# Substitutions in a minibinder against a PDEase domain-containing protein

The target was a PDEase domain-containing protein from Euteleostomi.

Target sequence: MDCHKYSIVFFWTKGNQILSALSVEEYKATLKIIKQAILATDLALYIKRRGEFFDLLRNNQFNLQDLYQKELFLAMLMTACDLSAITKPWPVQQRIAELVAAEFFDQGDKERQELNIEPTDLMNREKKNKIPSMQVGFIDAICLQLYEALTYISEACYPLLEGCRKNRQKWQTLSEEQENNLIIGESNQPKRN

Starting binder: MSFRKRFVDFLKKMMRLFDKMSKSGDKDKNKKLLDELLADFADFLKNNDFPFSSEEREKREKR

This is the structural model for those sequences.
């Protein structure tokens, strides 16, 4: 659940400048509504519809002569575009994650200072060590299945899937390193990449 | 906006190719067209920068 927030929030940054022009009260209400709308409409629609898409592929019923299936396929491609940062080479992914984190930590700092509210984990600079595990969870729950489905349709999509898998491995390694550094002397099994 | 413009242009190309596929009953031709469409899609995603750019961050820092 919490692992979805970093990549979803990444798409929010497109409109981030508009939010800074609001009063404190307007900002709180607007941010809550935007978060709920993005999570409830864009990702919820993908999650609601992806099972139908995957079933058509599994059952060899995928047929682009069907107008409904064309629309469904286009919706899946739109989601693949929205998530495509996760397929980029690691240096690009890492820089994007740093920029997004900086924006949200700055916003969390403003909420602490101006609203006297402890920010959520995603915007909390003191919990930045959770970012790698959140990214792994988002990749597993949301991204991998989509790029696997596209690659099943055409091997030409394999570079997208490969990029997603490589970034997952990098985030997993960082997550395990951060856990080992924080839990010195406890029995804990780091995960393999 | 640059990413959105390129995305819209790609969508227009994809919809035209998509329409050709839906009007043809030739399964081998349709498979080839689908492979070409998805190859172009994958190339577009791998070769276009994500729209969260340093320009957007610079604008925020000026505030």
């Amino acid at each position: 659940m919490d692992c979805h927030k970093y990549s979803i929030v990444f798409f929010w940054t497109k409109g981030n400048q508009i939010l800074s022009a609001l009063s404190v009260e307007e900002y709180k209400a607007t941010l809550k509504i935007i978060k709920q709308a993005i999570l409830a409409t864009d990702l919820a629609l993908y999650i609601k519809r992806r099972g139908e898409f995957f079933d058509l592929l599994r059952n060899n019923q995928f047929n682009l002569q069907d107008l409904y299936q064309k629309e469904l396929f286009l919706a899946m491609l739109m989601t693949a575009c929205d998530l495509s940062a996760i397929t980029k080479p690691w240096p690009v992914q890492q820089r994007i994650a740093e920029l997004v984190a900086a924006e949200f930590f700055d916003q969390g700092d403003k909420e602490r200072q101006e609203l006297n509210i402890e920010p959520t984990d995603l915007m909390n600079r003191e919990k930045k060590n959770k970012i790698p595990s959140m990214q792994v969870g988002f990749i597993d729950a949301i991204c991998l299945q989509l790029y696997e489905a596209l690659t099943y349709i055409s091997e030409a999509c394999y570079p997208l899937l490969e990029g997603c898998r490589k970034n997952r491995q990098k985030w997993q390694t960082l997550s395990e390193e951060q856990e080992n550094n924080l839990i010195i002397g406890e029995s804990n099994q780091p995960k393999r990449n | 906006m640059s990413f959105r413009k390129r995305f819209v242009d790609f969508l227009k190309k994809m919809m035209r190719l998509f329409d050709k596929m839906s009007k043809s009953g030739d399964k081998d031709k349709n498979k080839k067209l689908l492979d070409e469409l998805l190859a172009d899609f994958a190339d577009f995603l791998k070769n276009n920068d994500f729209p969260f750019s340093s320009e957007e961050r610079e604008k925020r820092e000026k505030r």

All structures and binding outcomes described here were computed, not measured.

## Trial 1: Glutamate in place of Ser22 and Lys32, phenylalanine in place of Glu56

Ser22, in the binder's first helix, hydrogen-bonded to target Lys70; Lys32 and Glu56 had no stable contacts. Predicted affinity was essentially unchanged, and the starting design stayed. Glu22 formed a salt bridge with Lys70, but binder Ser24 lost its backbone hydrogen bond to target Gln65, possibly offsetting the gain.

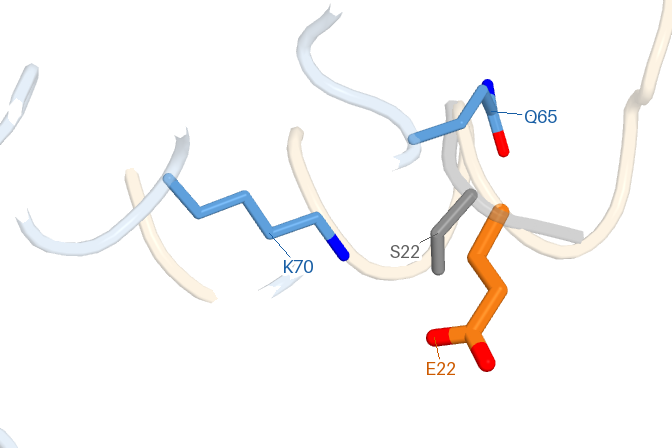
Glutamate in place of Ser22 near target Gln65 and Lys70, with the old side chain gray, the new orange and target residues blue. Here and below, any dashes link polar atoms that lie close in one sampled model; some don't hold up in repeat predictions, and the text doesn't count them.

## Trial 2: Isoleucine in place of Met21 and Lys46

Met21 lay against target Leu64, while Lys46, in the second helix, touched target Leu160 and hydrogen-bonded to the Thr87 backbone. The variant was a better predicted binder and was carried forward. Ile21 kept Leu64 and Ile46 met target Pro159, nonpolar partners that may suit a branched hydrocarbon.

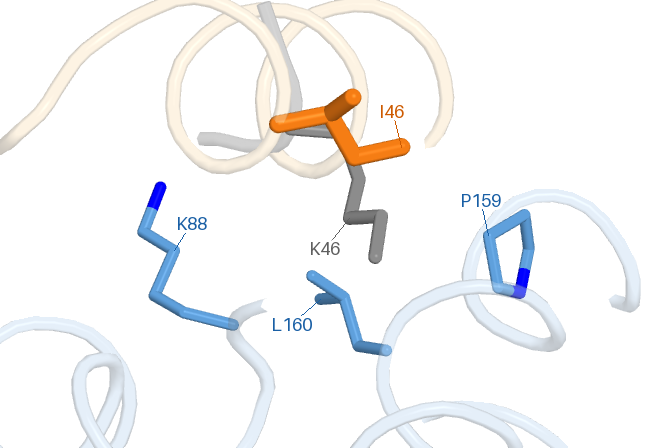
Isoleucine in place of Lys46, with target Lys88, Pro159 and Leu160.

## Trial 3: Glutamate in place of Ser22 and Pro51, alanine in place of Glu61

Only Ser22 had a steady partner, target Lys70. The predicted effect was neutral, and nothing was retained. The Glu22 salt bridge formed again, while binder Phe18 left target Leu74.

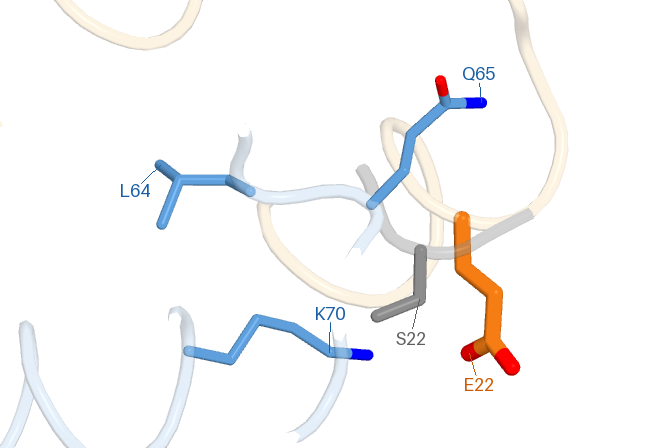
Glutamate in place of Ser22, with target Leu64, Gln65 and Lys70.

## Trial 4: Valine in place of Phe3, alanine in place of Leu37 and Pro51

Phe3 rested on target Phe11, Leu37 grazed target Phe73, and the loop residue Pro51 had no regular partner. Predicted affinity decreased, so the set was dropped. None of the replacements held a contact, suggesting that the smaller side chains gave up useful nonpolar surface.

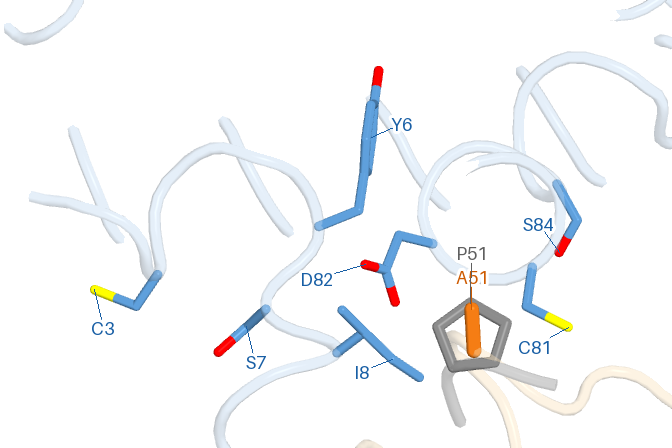
Alanine in place of Pro51, with target residues including Tyr6, Ser7 and Cys81.

## Trial 5: Alanine in place of Arg4, leucine in place of Met14

In the first helix, Arg4 brushed target Gln17 and Ile18, and Met14 contacted target Leu74. The predicted effect was positive, making this the best design so far. Ala4 had no steady partner, Leu14 met target Leu77, and binder Phe7 and Leu11 gained target Met78. The helix may have settled more favorably against this hydrophobic surface.

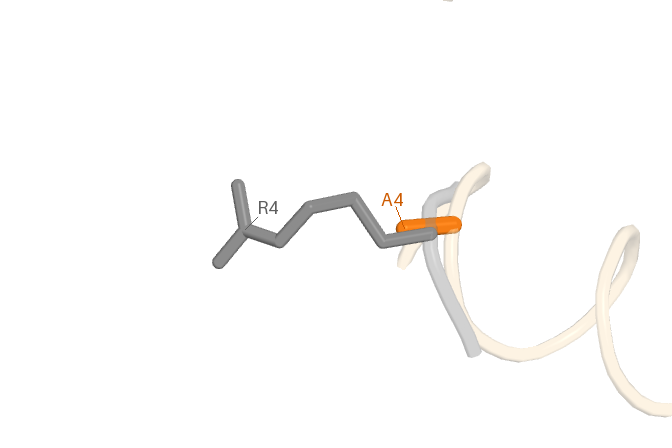
Alanine in place of Arg4, with no target residue near enough to show.

## Trial 6: Phenylalanine in place of Leu11, glutamine in place of Ile21

Leu11 touched target Met78; Ile21 touched target Leu64 and Gln65. By the model, the variant was far less likely to bind, and it was discarded. Phe11 reached target Ile33, Leu74 and Met78, while Gln21 kept Leu64 and a backbone hydrogen bond to Gln65. These contacts do not explain the drop, although a crowded ring or a polar amide against leucine could have contributed.

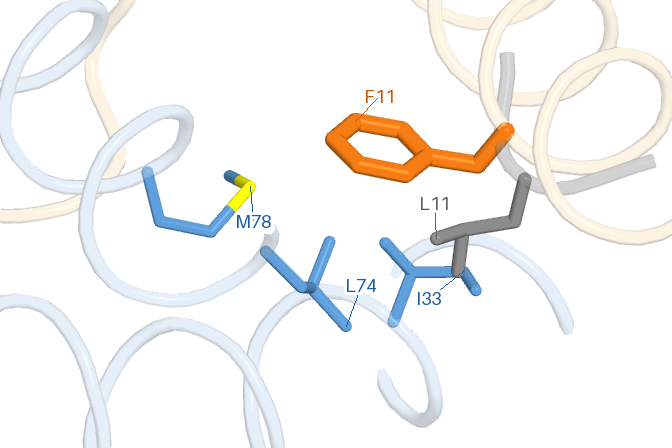
Phenylalanine in place of Leu11, with target Ile33, Leu74 and Met78.

## Trial 7: Proline in place of Leu14, glutamine in place of Asn48

Leu14 sat against target Leu77, and Asn48, in a loop, skimmed target Lys88. The pair was predicted to be severely damaging and was rejected. Gln48 made a backbone hydrogen bond to Lys88, but Pro14 lost Leu77 and binder Leu11 lost target Met78. Proline lacks the backbone hydrogen-bond donor that a helix needs and probably distorted this one.

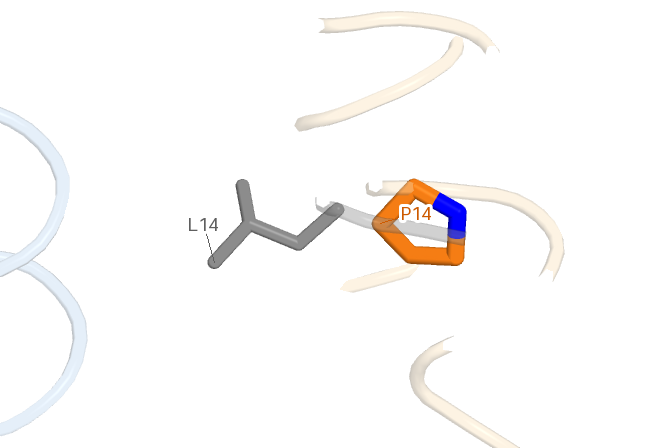
Proline in place of Leu14, with no target residue within drawing range.

## Trial 8: Methionine in place of Phe50 and Phe52

Neither ring, around the start of the third helix, had a lasting contact in the best design so far. The substitutions were predicted to be tolerated but were not kept. Met50 reached target Lys88 and Ile96, and Met52 grazed target Phe10, apparently to little advantage.

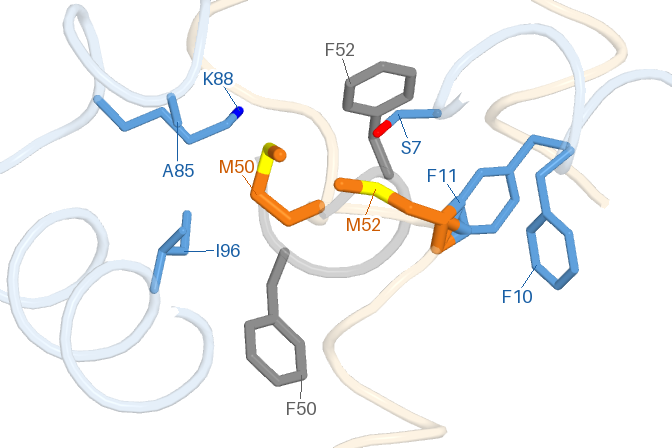
Methionine in place of Phe50 and Phe52, with target residues including Phe10, Lys88 and Ile96.

## Trial 9: Alanine in place of Phe41, glutamate in place of Arg63

Phe41, in the second helix, covered target Leu77, Ala80, Cys81 and Leu160; the terminal Arg63 had no stable partner. The result was a poorer predicted binder and was set aside. Ala41 only brushed Leu77, so removing the ring likely left a hydrophobic patch unfilled.

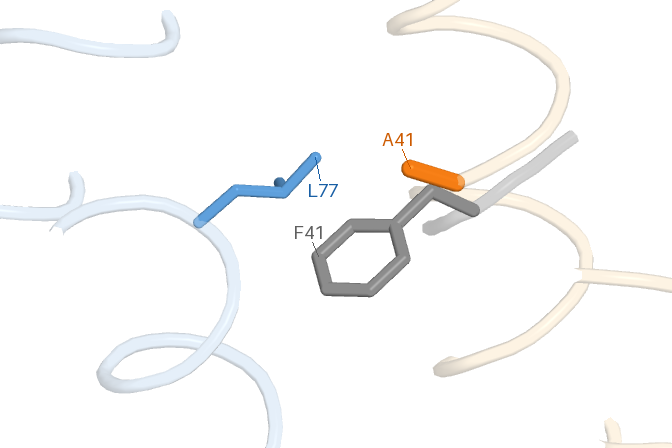
Alanine in place of Phe41, with target Leu77.

## Trial 10: Leucine in place of Phe18, glutamate in place of Ser22, phenylalanine in place of Glu56

Phe18 lay against target Lys70 and Phe73, Ser22 hydrogen-bonded to Lys70, and Glu56, in the third helix, had no consistent contact. Predicted affinity increased, and all three were carried forward. Leu18 contacted target Leu64 and Phe73, and Phe56 met target Leu99. Glu22 formed a salt bridge with Lys70, touched target Leu67 and made a backbone hydrogen bond to target Gln65. Because Glu22 and Phe56 brought no gain in trial 1, the smaller Leu18 or the intervening substitutions may have let them fit better.

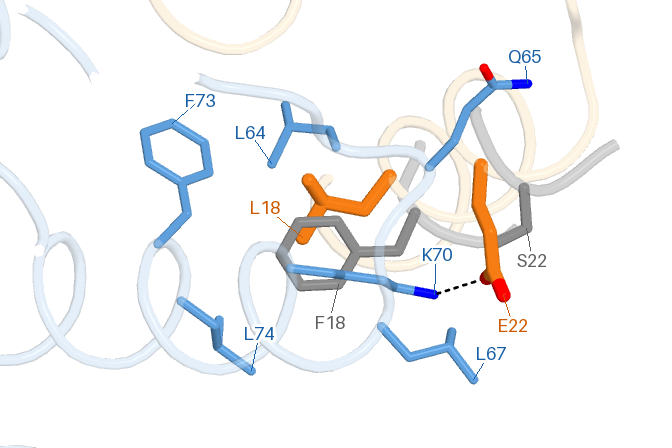
Leucine in place of Phe18 and glutamate in place of Ser22, with target residues including Leu64, Lys70 and Phe73.

## Trial 11: Methionine in place of Leu38, leucine in place of Phe52

Leu38 nestled among target Phe73, Ile153, Ser154 and Cys157, and Phe52 touched target Ile96. Predicted binding held level, and neither was adopted. Met38 added target Leu77 and Leu150, and Leu52 moved to target Leu99. Losses elsewhere, including the salt bridge from binder Lys59 to target Glu103, may have balanced this.

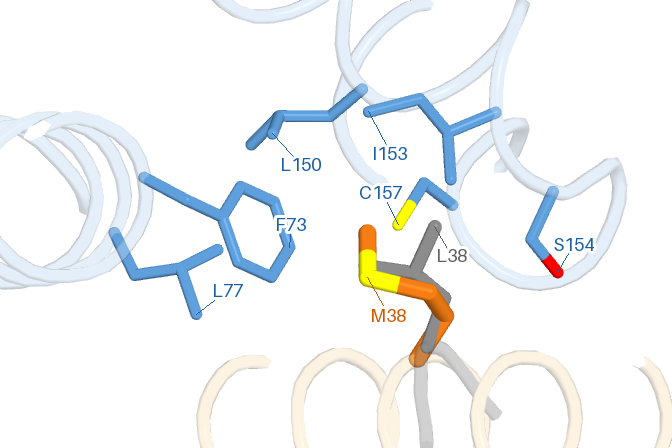
Methionine in place of Leu38, with target residues including Phe73, Leu150 and Ile153.

## Trial 12: Glutamine in place of Lys5, lysine in place of Glu61

These positions, near opposite ends of the binder, lacked steady contacts. The variant was about as likely to bind, by the model, and was not kept. Neither replacement found a partner, which probably explains the indifference to charge.

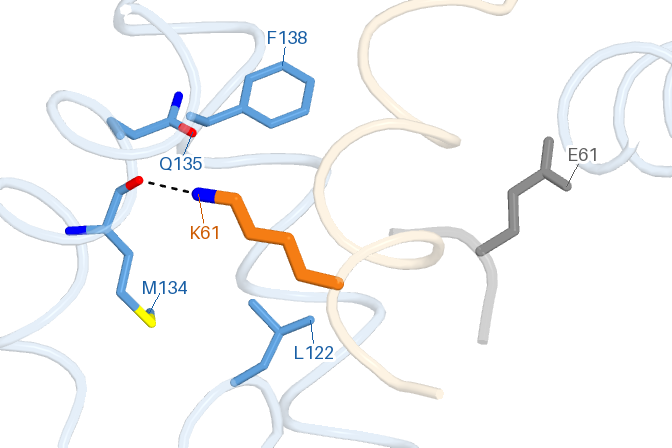
Lysine in place of Glu61, with target Leu122, Met134, Gln135 and Phe138.

## Trial 13: Glutamate in place of Asp35, methionine in place of Leu38, isoleucine in place of Arg63

Asp35 hydrogen-bonded to target Ser154, Leu38 occupied the adjoining patch around target Phe73 and Ile153, and Arg63 was free. The predicted effect was negligible, leaving the best design so far unchanged. Glu35 kept the hydrogen bond and Met38 traded target Cys157 for Leu150, so similar chemistry seemingly sufficed.

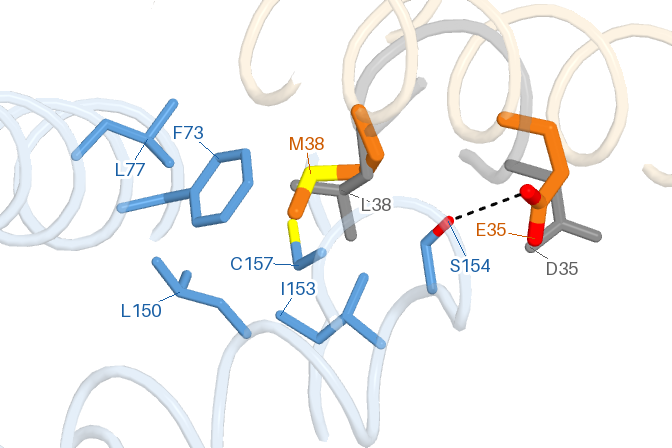
Methionine in place of Leu38 and glutamate in place of Asp35, with target residues including Phe73, Ile153 and Ser154.

## Trial 14: Glutamine in place of Lys5 and Lys20, phenylalanine in place of Glu55

None of these helical residues engaged the target steadily. The set was predicted to be tolerated, without benefit, and was left behind. Gln5 grazed target Leu22 and the others stayed unpartnered, so the added ring presumably buried little surface.

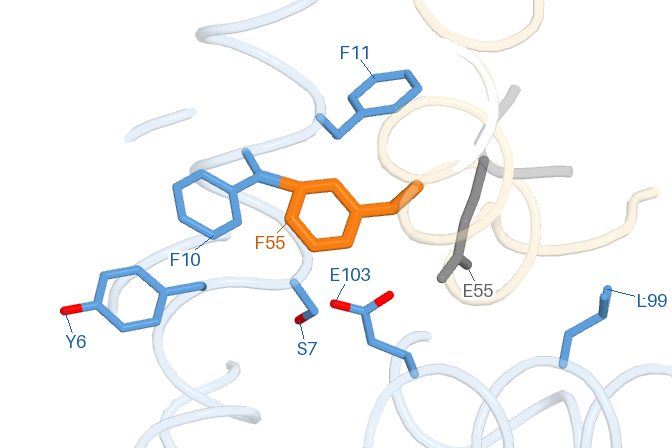
Phenylalanine in place of Glu55, with target residues including Phe10, Leu99 and Glu103.

## Trial 15: Arginine in place of Phe3, proline in place of Asp19, glutamine in place of Phe56

Phe3 now had no stable contact, Asp19 brushed target Lys70, and Phe56 rested on target Leu99. Predicted affinity fell sharply, and the variant was rejected. Gln56 met target Phe104, while binder Phe7, Leu11 and Met15 lost target Trp12, Met78 and Leu74, respectively. Those losses along the first helix suggest disruption by Pro19, although it was not tested alone.

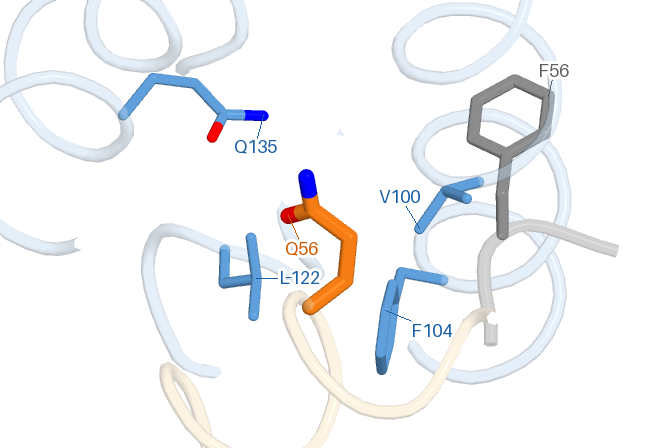
Glutamine in place of Phe56, with target Val100, Phe104, Leu122 and Gln135.

## Trial 16: Phenylalanine in place of Ser53, isoleucine in place of Arg63

Neither Ser53, in the third helix, nor Arg63 had a persistent contact. Predicted affinity stayed about the same, and neither substitution was retained. Phe53 reached target Ile96, perhaps adding little because binder Phe52 already covered it.

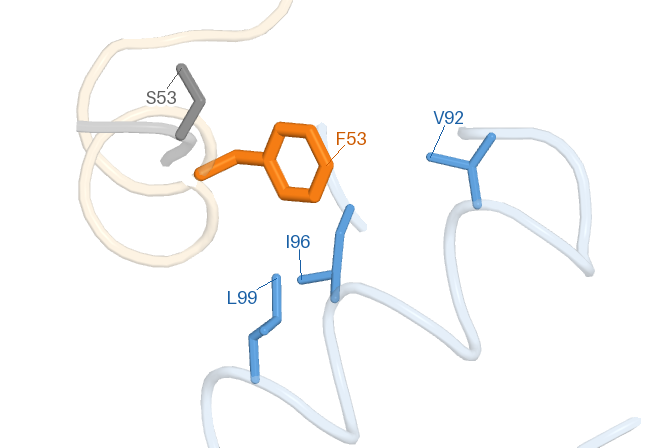
Phenylalanine in place of Ser53, with target Val92, Ile96 and Leu99.

## The final design and what the predictions favor

The best design overall came from trial 10 and included the substitutions of trials 2 and 5. It was a far better predicted binder than the start, with a confidently modelled interface.

Final binder: MSFAKRFVDFLKKLMRLLDKIEKSGDKDKNKKLLDELLADFADFLINNDFPFSSEFREKREKR

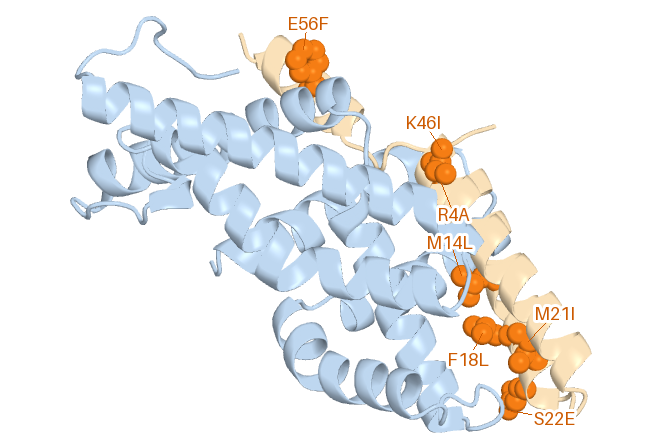
The final complex, with the target pale blue, the binder pale orange and substituted side chains as orange spheres.

The predictions favor a largely hydrophobic interface, though no substitution was tested alone. In the binder's first helix, they favor aliphatic side chains: Leu11 on target Ile33 and Met78, Leu14 on Leu77, and Leu18 and Ile21 around Leu64. In the second, they favor leucine or methionine at position 38 against target Phe73 and Ile153, a large ring at 41 over Leu77, Ala80 and Cys81, and isoleucine at 46 beside Pro159. Nonpolar residues at 52 and 56 cover target Ile96 and Leu99.

At the edges, the modelled interface pairs binder Glu22 with target Lys70, an acidic residue at 35 with Ser154, Asp49 with Lys88, and Lys59 with Glu103. The predictions argue against proline within the first helix, shrinking Phe41, combining a ring at 11 with a polar residue at 21, and trimming Phe3, Leu37 and Pro51 together. Extra hydrophobic bulk at 53, 55 or 63 brought no predicted gain.